Scientist: The target is the PhnB protein from Alphaproteobacteria, with this sequence: MRAAPFLYFNGDCESALQFYQACGLGKIVELRRIEGTPLAERDGPAWNQKVLFSRFEGPGLRLCASDGADSEPMKGCAIFLEADDAGTAEKLFDALSAGGRITVAFKKQFWGDHYGNFTDKFGVQWAVGSAVKASE

The starting design is a 79-residue minibinder: GNEGEVERAFRKTMEFLAASAEWMEKNIEPDTSRESAEGIAHTLVYHYTKGMVLSRKDRREIDEEMEAIVDELMELLAQ

Predicted complex (target, then binder):
């Protein structure tokens, strides 16, 4: 059994997933359009090329995502990426946070780990970290 | 009043489910994974019901209603 967050976008789903792919998180492995569905009838032709359903897969990350005219801003949830080392974590943080809003700047935190968090330019919240084991 | 509004919403939901089942039957190949088929059904129902539900209604029972609607759609598709 495997879990995947399901992300509901308001028209930016494909752009968000392409951005995550460009950041090195994985690949879009399935993408289906709203066109021809009963949702297209409800929402009109501007939604035809938007995403009905998609799957994104990468090392340690699986996402499902869609677009809806009814979608609300994402709140109360973040995807936590734990990288193998601080350099990898920093590169991911810098790439994913580009154009977004940083809440906690990426640095070695008081508990010893490298960590930062932000809302990306598509409204998805992320935390990115790397465990730095205590000297013991 | 309220009962007429509920009955109309229910009939629109049934029409949507039937149209969604027909669309899935036509467009989704029989060998599509269960995960993908359930994900597509979920998306159809989620966005329909989210757009229909009054914005001020509490979320207390919405998840159960959505799950029941998805189960109904999947049952229709299994026929």
């Amino acid at each position: 059994m495997r879990a995947a967050p399901f992300l509901y976008f308001n028209g930016d789903c494909e752009s968000a997933l392409q951005f995550y792919q460009a950041c090195g998180l994985g690949k879009i492995v399935e993408l289906r359009r709203i066109e021809g569905t009963p949702l297209a009838e409800r929402d009109g032709p501007a939604w035809n090329q938007k995403v009905l359903f998609s799957r994104f897969e990468g090392p340690g990350l699986r996402l499902c995502a869609s677009d809806g005219a009814d979608s609300e801003p994402m709140k109360g949830c973040a995807i936590f990426l734990e990288a193998d080392d601080a350099g990898t974590a920093e590169k991911l943080f810098d790439a994913l946070s580009a154009g977004g809003r940083i809440t906690v700047a990426f640095k070695k935190q008081f508990w010893g780990d490298h960590y930062g968090n932000f809302t990306d330019k598509f409204g998805v919240q992320w935390a990115v970290g790397s465990a730095v084991k205590a000297s013991e | 009043g309220n009962e007429g509004e509920v009955e109309r919403a229910f009939r629109k939901t049934m029409e949507f489910l039937a149209a969604s089942a027909e669309w899935m039957e036509k467009n989704i190949e029989p060998d599509t994974s269960r995960e993908s088929a359930e994900g597509i059904a979920h998306t159809l129902v989620y966005h329909y019901t989210k757009g229909m539900v009054l914005s001020r209604k509490d979320r207390r029972e919405i998840d159960e209603e959505m799950e029941a609607i998805v189960d109904e759609l999947m049952e229709l598709l299994a026929q």

Where does it sit?

Colleague: Its second helix lies across target strands carrying Phe6, Tyr8, Arg32, Leu52 and Phe53, and reaches the loop around Asp70. Its first helix meets target Pro38 and Leu39. All structures and binding outcomes here are computed, not measured.

Scientist: Is the first trial, Tyr46His with Glu64Arg, an improvement over the start?

Colleague: Yes, a large predicted improvement, making it the running best. Binder His46 rests against target Tyr8 as the tyrosine did, while position 64, in the third helix, makes no lasting contact. Elsewhere, binder Trp23 gains a hydrogen bond to the target's Gly36 backbone, and binder Thr32 to target Arg32. Neither mutation can be credited alone.

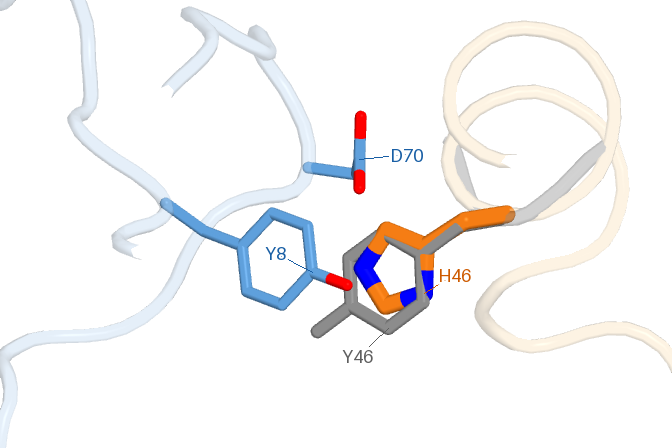
Tyr46His beside target Tyr8 and Asp70, with the old side chain gray, the new orange and target residues blue. In every panel, a dashed line is a polar contact in that particular model; a bond that most other predictions lack is treated as absent in the text.

Scientist: Would dropping Glu29Tyr with Ile40Thr mean missing a better binder?

Colleague: No, predicted binding declines. Binder loop position 29 trades its salt bridge with target Arg32 for packing. The smaller, polar Thr40 only grazes target Arg32 and Phe53, where isoleucine packed.

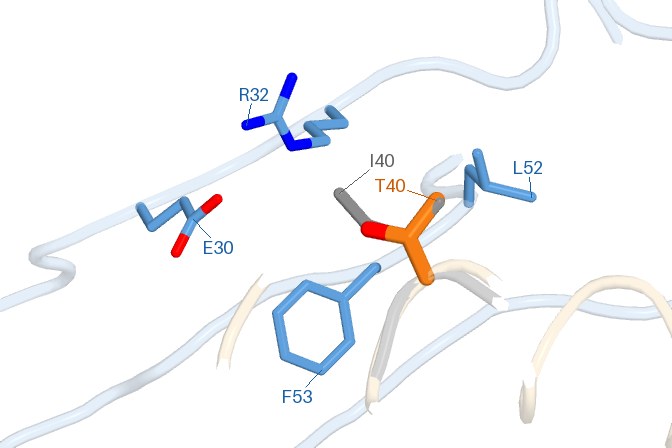
Ile40Thr with target Glu30, Arg32, Leu52 and Phe53.

Scientist: Which direction does binding move with Ser20Thr, Ile28Met, Glu29Val and Ser36Gln?

Colleague: Sharply downward, in the prediction. Binder Ser36 hydrogen-bonds to target Glu30 and Arg55; glutamine does not, perhaps being too long. Val29 loses the salt bridge, while positions 20 and 28 remain peripheral.

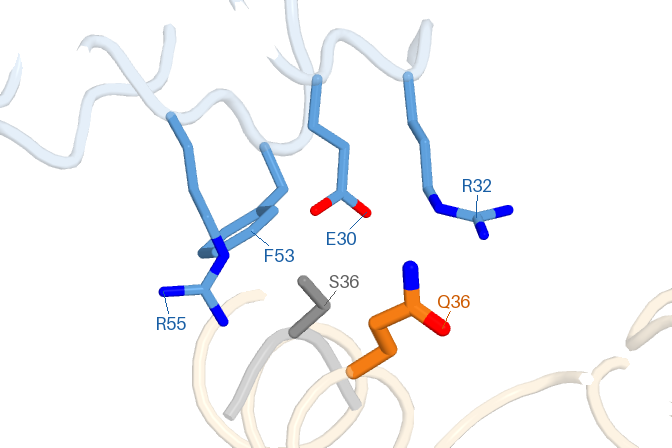
Ser36Gln with target Glu30, Arg32, Phe53 and Arg55.

Scientist: Do Glu29Met, Ser36Leu and Ile40Thr improve on the running best?

Colleague: No, they are a large predicted step backward, with no reliable placement on the target. Leucine cannot supply Ser36's side-chain hydrogen bonds, which may contribute.

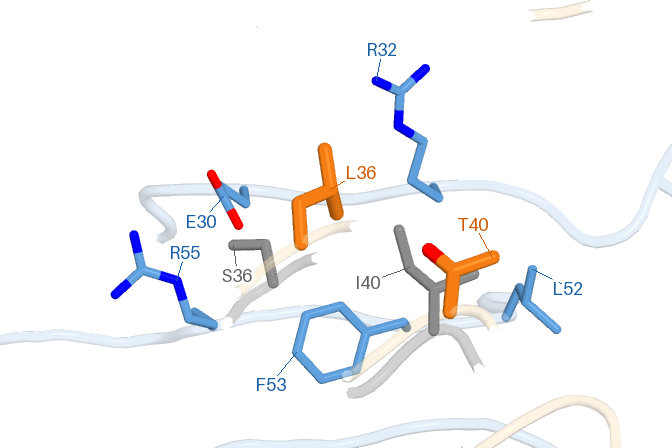
Ser36Leu and Ile40Thr with target Glu30, Arg32, Phe53 and Arg55.

Scientist: Would I miss a better binder by skipping Phe16Pro, Ser36Ala and His47Arg?

Colleague: No, expected binding falls steeply and the pose becomes uncertain. Proline may disrupt the first helix where Phe16 covers target Pro38 and Leu39, and arginine may not reproduce His47's hydrogen bonds to target Ser66, Asp67 and Asp70.

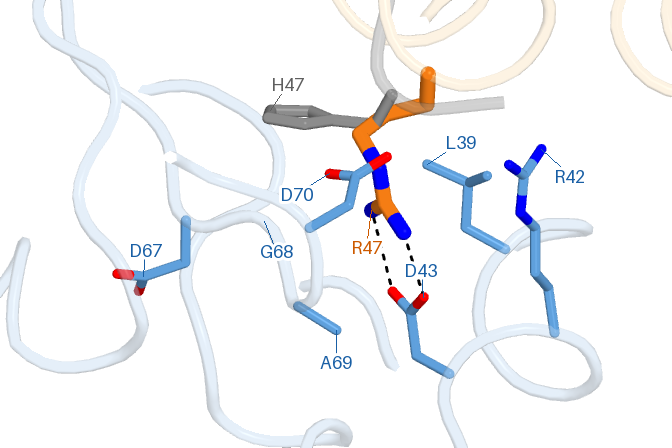
His47Arg with target Leu39, Arg42, Asp67 and Asp70.

Scientist: Where does binding go with Lys50Ile and Gly51Ser?

Colleague: Far downward, as modelled. Binder Lys50, ending the second helix, lay against target Asp70 and Glu72, while Gly51 had no stable partner. Without a dependable new pose, contacts cannot explain the drop.

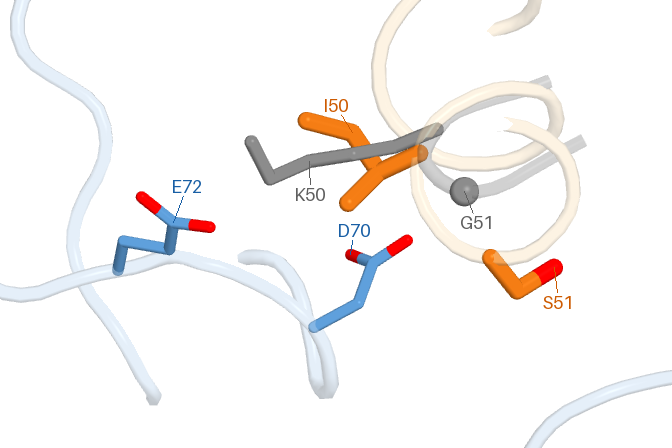
Lys50Ile and Gly51Ser with target Asp70 and Glu72.

Scientist: Is the binder with Gly4Ala, Glu7Ala, His46Tyr and Glu72Asp an improvement?

Colleague: No, it is predicted to be much worse. Of these positions, only 46 steadily touches the target, still at Tyr8. Binder His47 loses its hydrogen bond to the target's Asp67 backbone, and binder Thr32 its bond to target Arg32. Together with the first trial, this suggests histidine suits position 46 better, though neither trial isolates it.

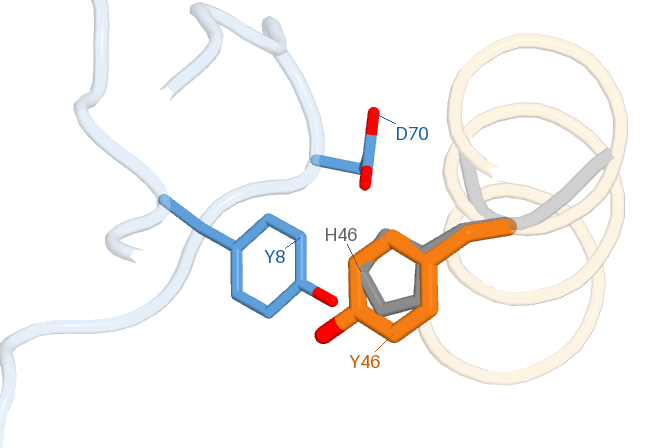
His46Tyr with target Tyr8 and Asp70.

Scientist: Suppose I drop Ala19Arg, Ile28Glu, His47Asn and Lys50Arg. Am I losing a better binder?

Colleague: No, computed binding declines greatly, although Arg19, Glu28 and Arg50 form salt bridges with target Glu41, Arg32 and Glu72, respectively. Binder Asn47 loses histidine's hydrogen bonds to target Ser66 and Asp70 and its packing against Gly68. The added charge pairs may not compensate for that poorer fit.

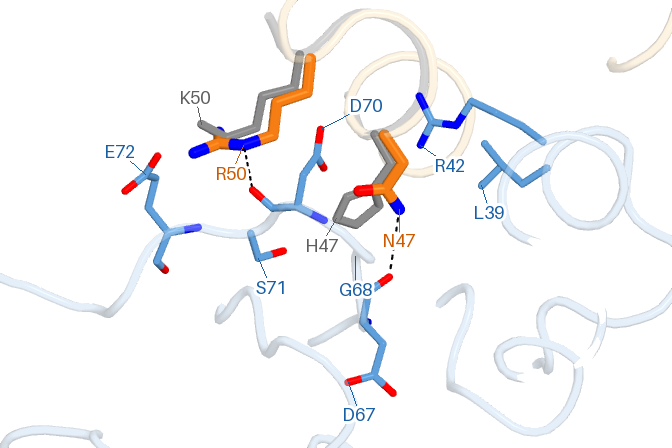
His47Asn and Lys50Arg with target Leu39, Asp67, Asp70 and Glu72.

Scientist: Which way does binding move with Thr43Ala and Lys50Ile?

Colleague: Steeply downward, by prediction. Binder Ala43 touches target Leu52 but gives up threonine's hydrogen bond to that backbone and its packing against Phe6 and Ser66. Binder Ile50 loses contact with target Glu72, and binder His47 with target Asp70.

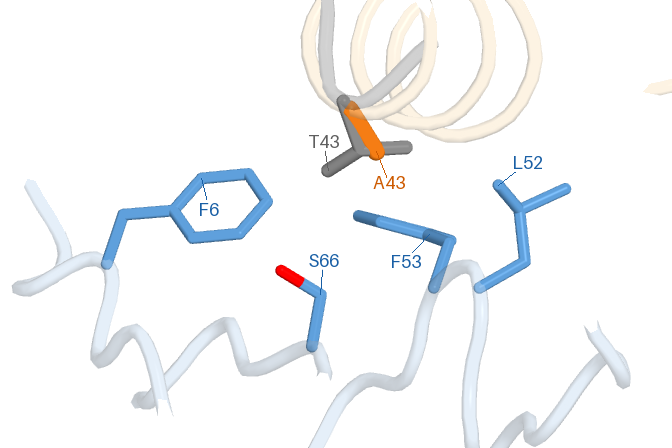
Thr43Ala with target Phe6, Leu52, Phe53 and Ser66.

Scientist: Do Ser20Val, Ile40Leu and Lys50Arg beat the running best?

Colleague: No, they are a large modelled setback, leaving no trustworthy pose. Leucine branches differently from binder Ile40 and might fit target Arg32 and Phe53 less well, but the cause is unresolved.

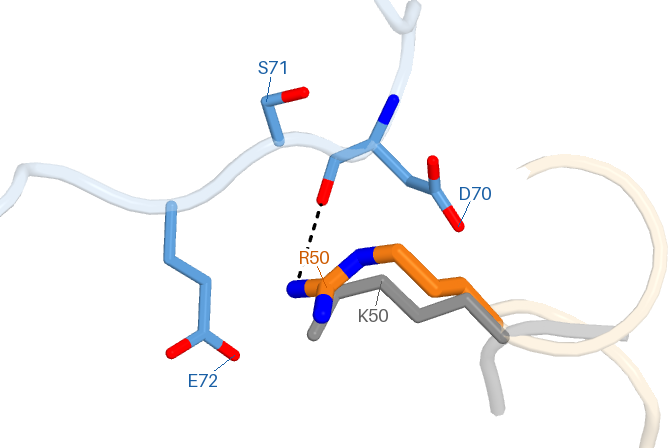
Lys50Arg with target Asp70, Ser71 and Glu72.

Scientist: Would leaving out Glu29Gln with His47Tyr cost me a better binder?

Colleague: No, predicted binding is far weaker. Neutral Gln29 loses the salt bridge to target Arg32. Binder Tyr47 hydrogen-bonds to target Ser71 and the Gly68 backbone instead of Asp70 and the Asp67 backbone. Nearby binder Thr43 loses its hydrogen bond, suggesting the larger ring shifts the helix.

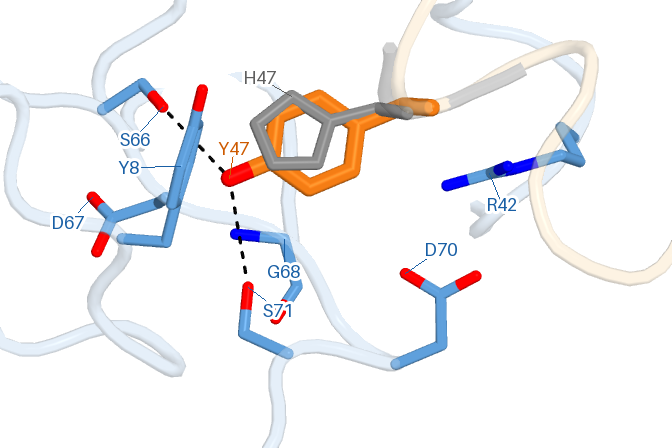
His47Tyr with target Ser66, Asp67, Gly68, Asp70 and Ser71.

Scientist: In which direction do Phe16Ile, Ile28Arg and His42Ser take binding?

Colleague: Far downward in the prediction, with no settled pose. Removing rings may be costly: binder Phe16 covered target Pro38 and Leu39, while binder His42 met target Phe6 and hydrogen-bonded to Tyr8.

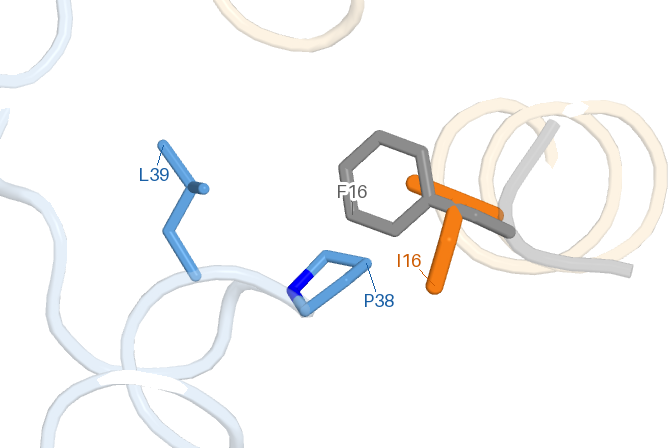
Phe16Ile with target Pro38 and Leu39.

Scientist: Is Glu29Tyr with Thr43Trp an improvement?

Colleague: No, expected binding is much worse, and the binder cannot be placed reliably. Its Thr43 sits close against target Phe6, Leu52 and Ser66, probably leaving too little room for tryptophan.

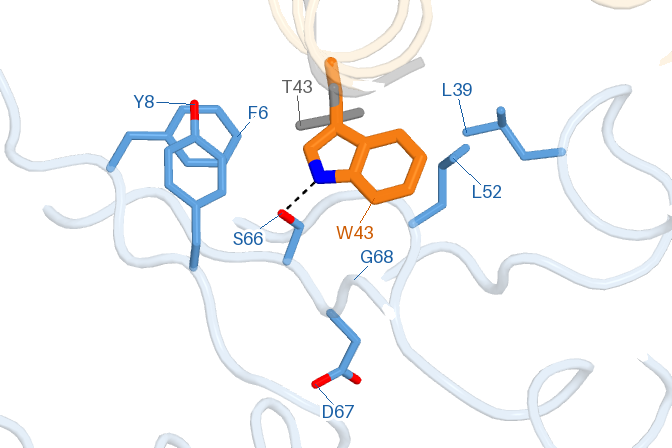
Thr43Trp with target Phe6, Tyr8, Leu52 and Ser66.

Scientist: If I drop Glu29Pro, Thr43Ala and Val53Pro, do I miss a better binder?

Colleague: Yes, keep that variant; it is predicted to bind better and becomes the running best. Pro29 gives up the salt bridge, and Ala43 again swaps a hydrogen bond for packing against target Leu52, so neither polar contact appears essential. Binder His47 gains packing against target Tyr8 and Asp67. Binder position 53 still makes no lasting contact; the prolines might help by stiffening their loops.

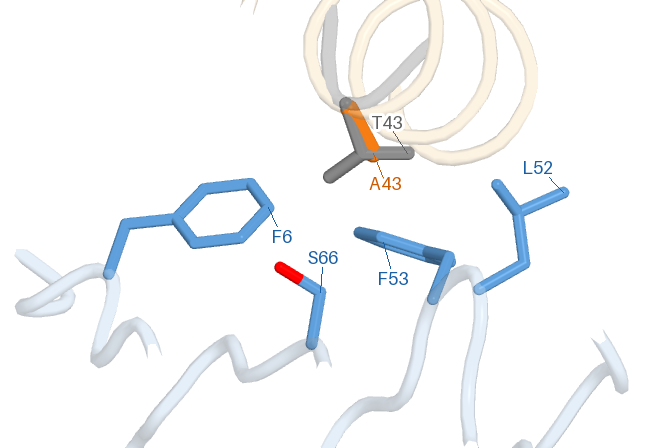
Thr43Ala with target Phe6, Leu52, Phe53 and Ser66.

Scientist: Which direction does binding move with His42Thr and Lys50Arg?

Colleague: Downward, as computed. Binder Thr42 still meets target Phe6 but loses the hydrogen bond to Tyr8. Binder Arg50 adds a bond to the target's Asp70 backbone, while binder His47 lets go of that residue.

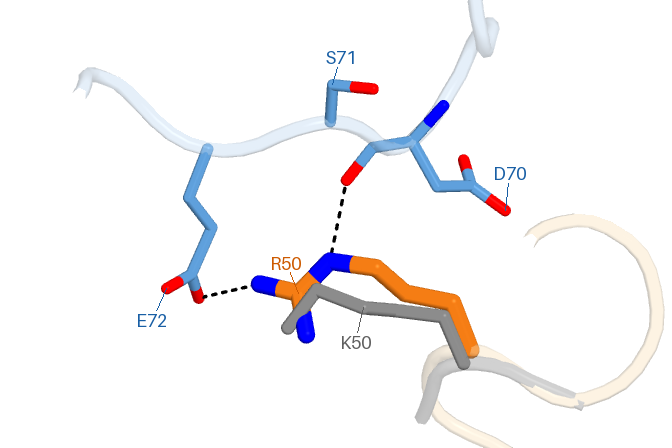
Lys50Arg with target Asp70, Ser71 and Glu72.

Scientist: Do Phe16Leu, Ala19Met and Tyr48Lys improve on the running best?

Colleague: No, they are a large predicted step backward, without a credible pose. The original residues together cover target Pro38, Leu39 and Arg42. Losing aromatic surface and placing lysine near that arginine could both hurt.

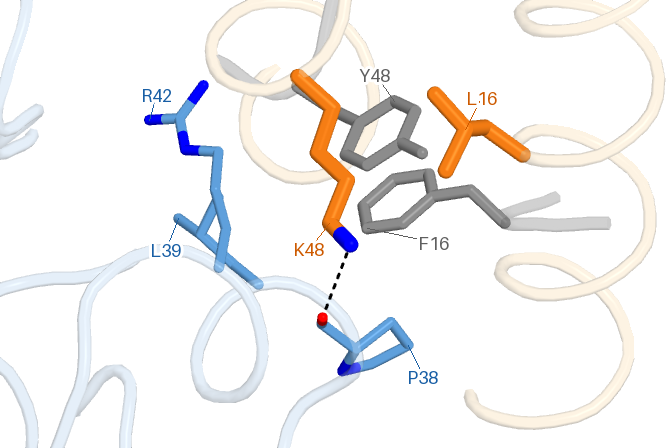
Tyr48Lys and Phe16Leu with target Pro38, Leu39 and Arg42.

Scientist: Would discarding Thr32Ile, Lys50Ile, Gly51Ser and Glu65Ile mean missing a better binder?

Colleague: Yes, modelled binding improves, and this becomes the running best. Binder Ser51 now hydrogen-bonds to target Asp70 as binder His47 releases it. Ile50 stays against Asp70 but loses the salt bridge to target Glu72. Ile32 loses its hydrogen bond to target Arg32, and binder position 65 has no steady contact. The same mutations at 50 and 51 fared badly alone, so their effect seems to depend on the surrounding sequence.

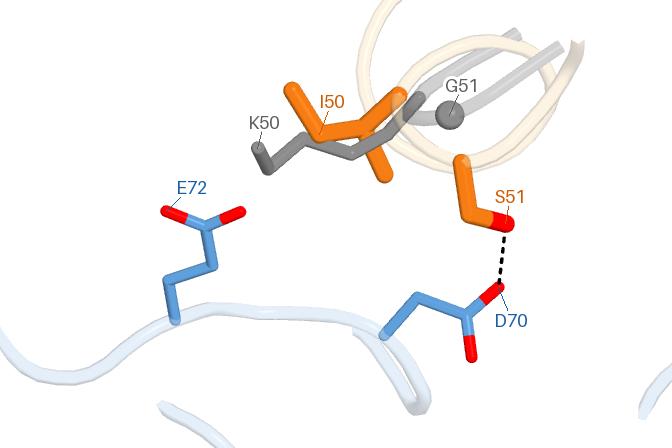
Lys50Ile and Gly51Ser with target Asp70 and Glu72.

Scientist: Where does binding move with Phe16Asp, Ala43Leu, Leu44Lys and Tyr48Val?

Colleague: Sharply downward, by prediction, and the pose is uncertain. Charges replace hydrophobic side chains facing target Pro38, Leu39 and Leu52, probably a poor match, and binder Leu43 may crowd the strands.

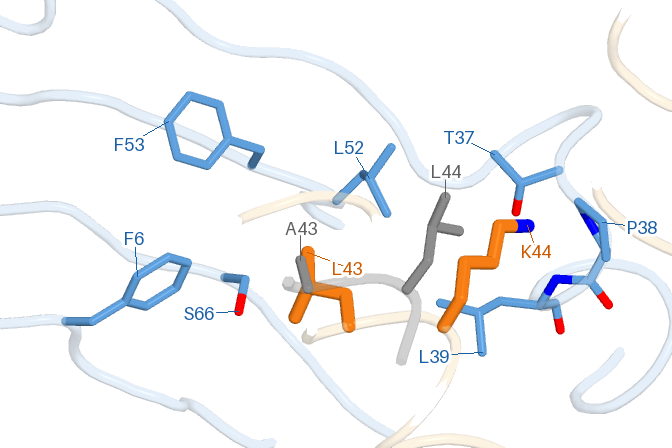
Ala43Leu and Leu44Lys, laid onto the earlier design's pose, with target Phe6, Leu39, Leu52 and Ser66.

Scientist: Which design is best overall?

Colleague: The one carrying Glu29Pro, Thr32Ile, Thr43Ala, Tyr46His, Lys50Ile, Gly51Ser, Val53Pro, Glu64Arg and Glu65Ile. It is predicted to bind far better than the start, with a confidently modelled interface.

Its sequence is: GNEGEVERAFRKTMEFLAASAEWMEKNIPPDISRESAEGIAHALVHHYTISMPLSRKDRREIDRIMEAIVDELMELLAQ

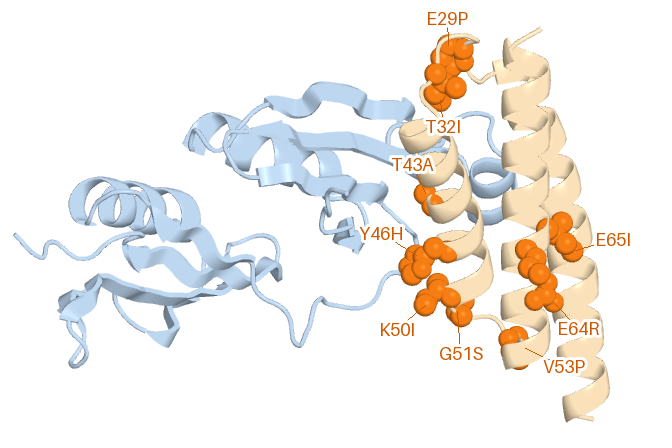
The final complex, with the target pale blue, the binder pale orange and side chains that differ from the start as orange spheres.

Scientist: What does this target want from a binder?

Colleague: Every trial combines mutations, so individual preferences are inferred. The predictions favor aromatic and hydrophobic side chains, binder Phe16, Trp23, Leu44 and Tyr48, around target Pro38, Leu39 and Leu52. Along the strands, they favor a small hydrogen-bonding Ser36, a branched Ile40 and a small residue at 43, with binder Glu35 pairing with target Arg55 and Arg62. They also favor binder histidines at 42, 46 and 47, facing target Tyr8 and the stretch from Ser66 to Gly68. Binder Ile50 and Ser51 can suit target Asp70, depending on context.

The predictions argue against bulk at binder positions 36 and 43, charges on the hydrophobic patch, and giving up those histidines, even when new salt bridges come with the change.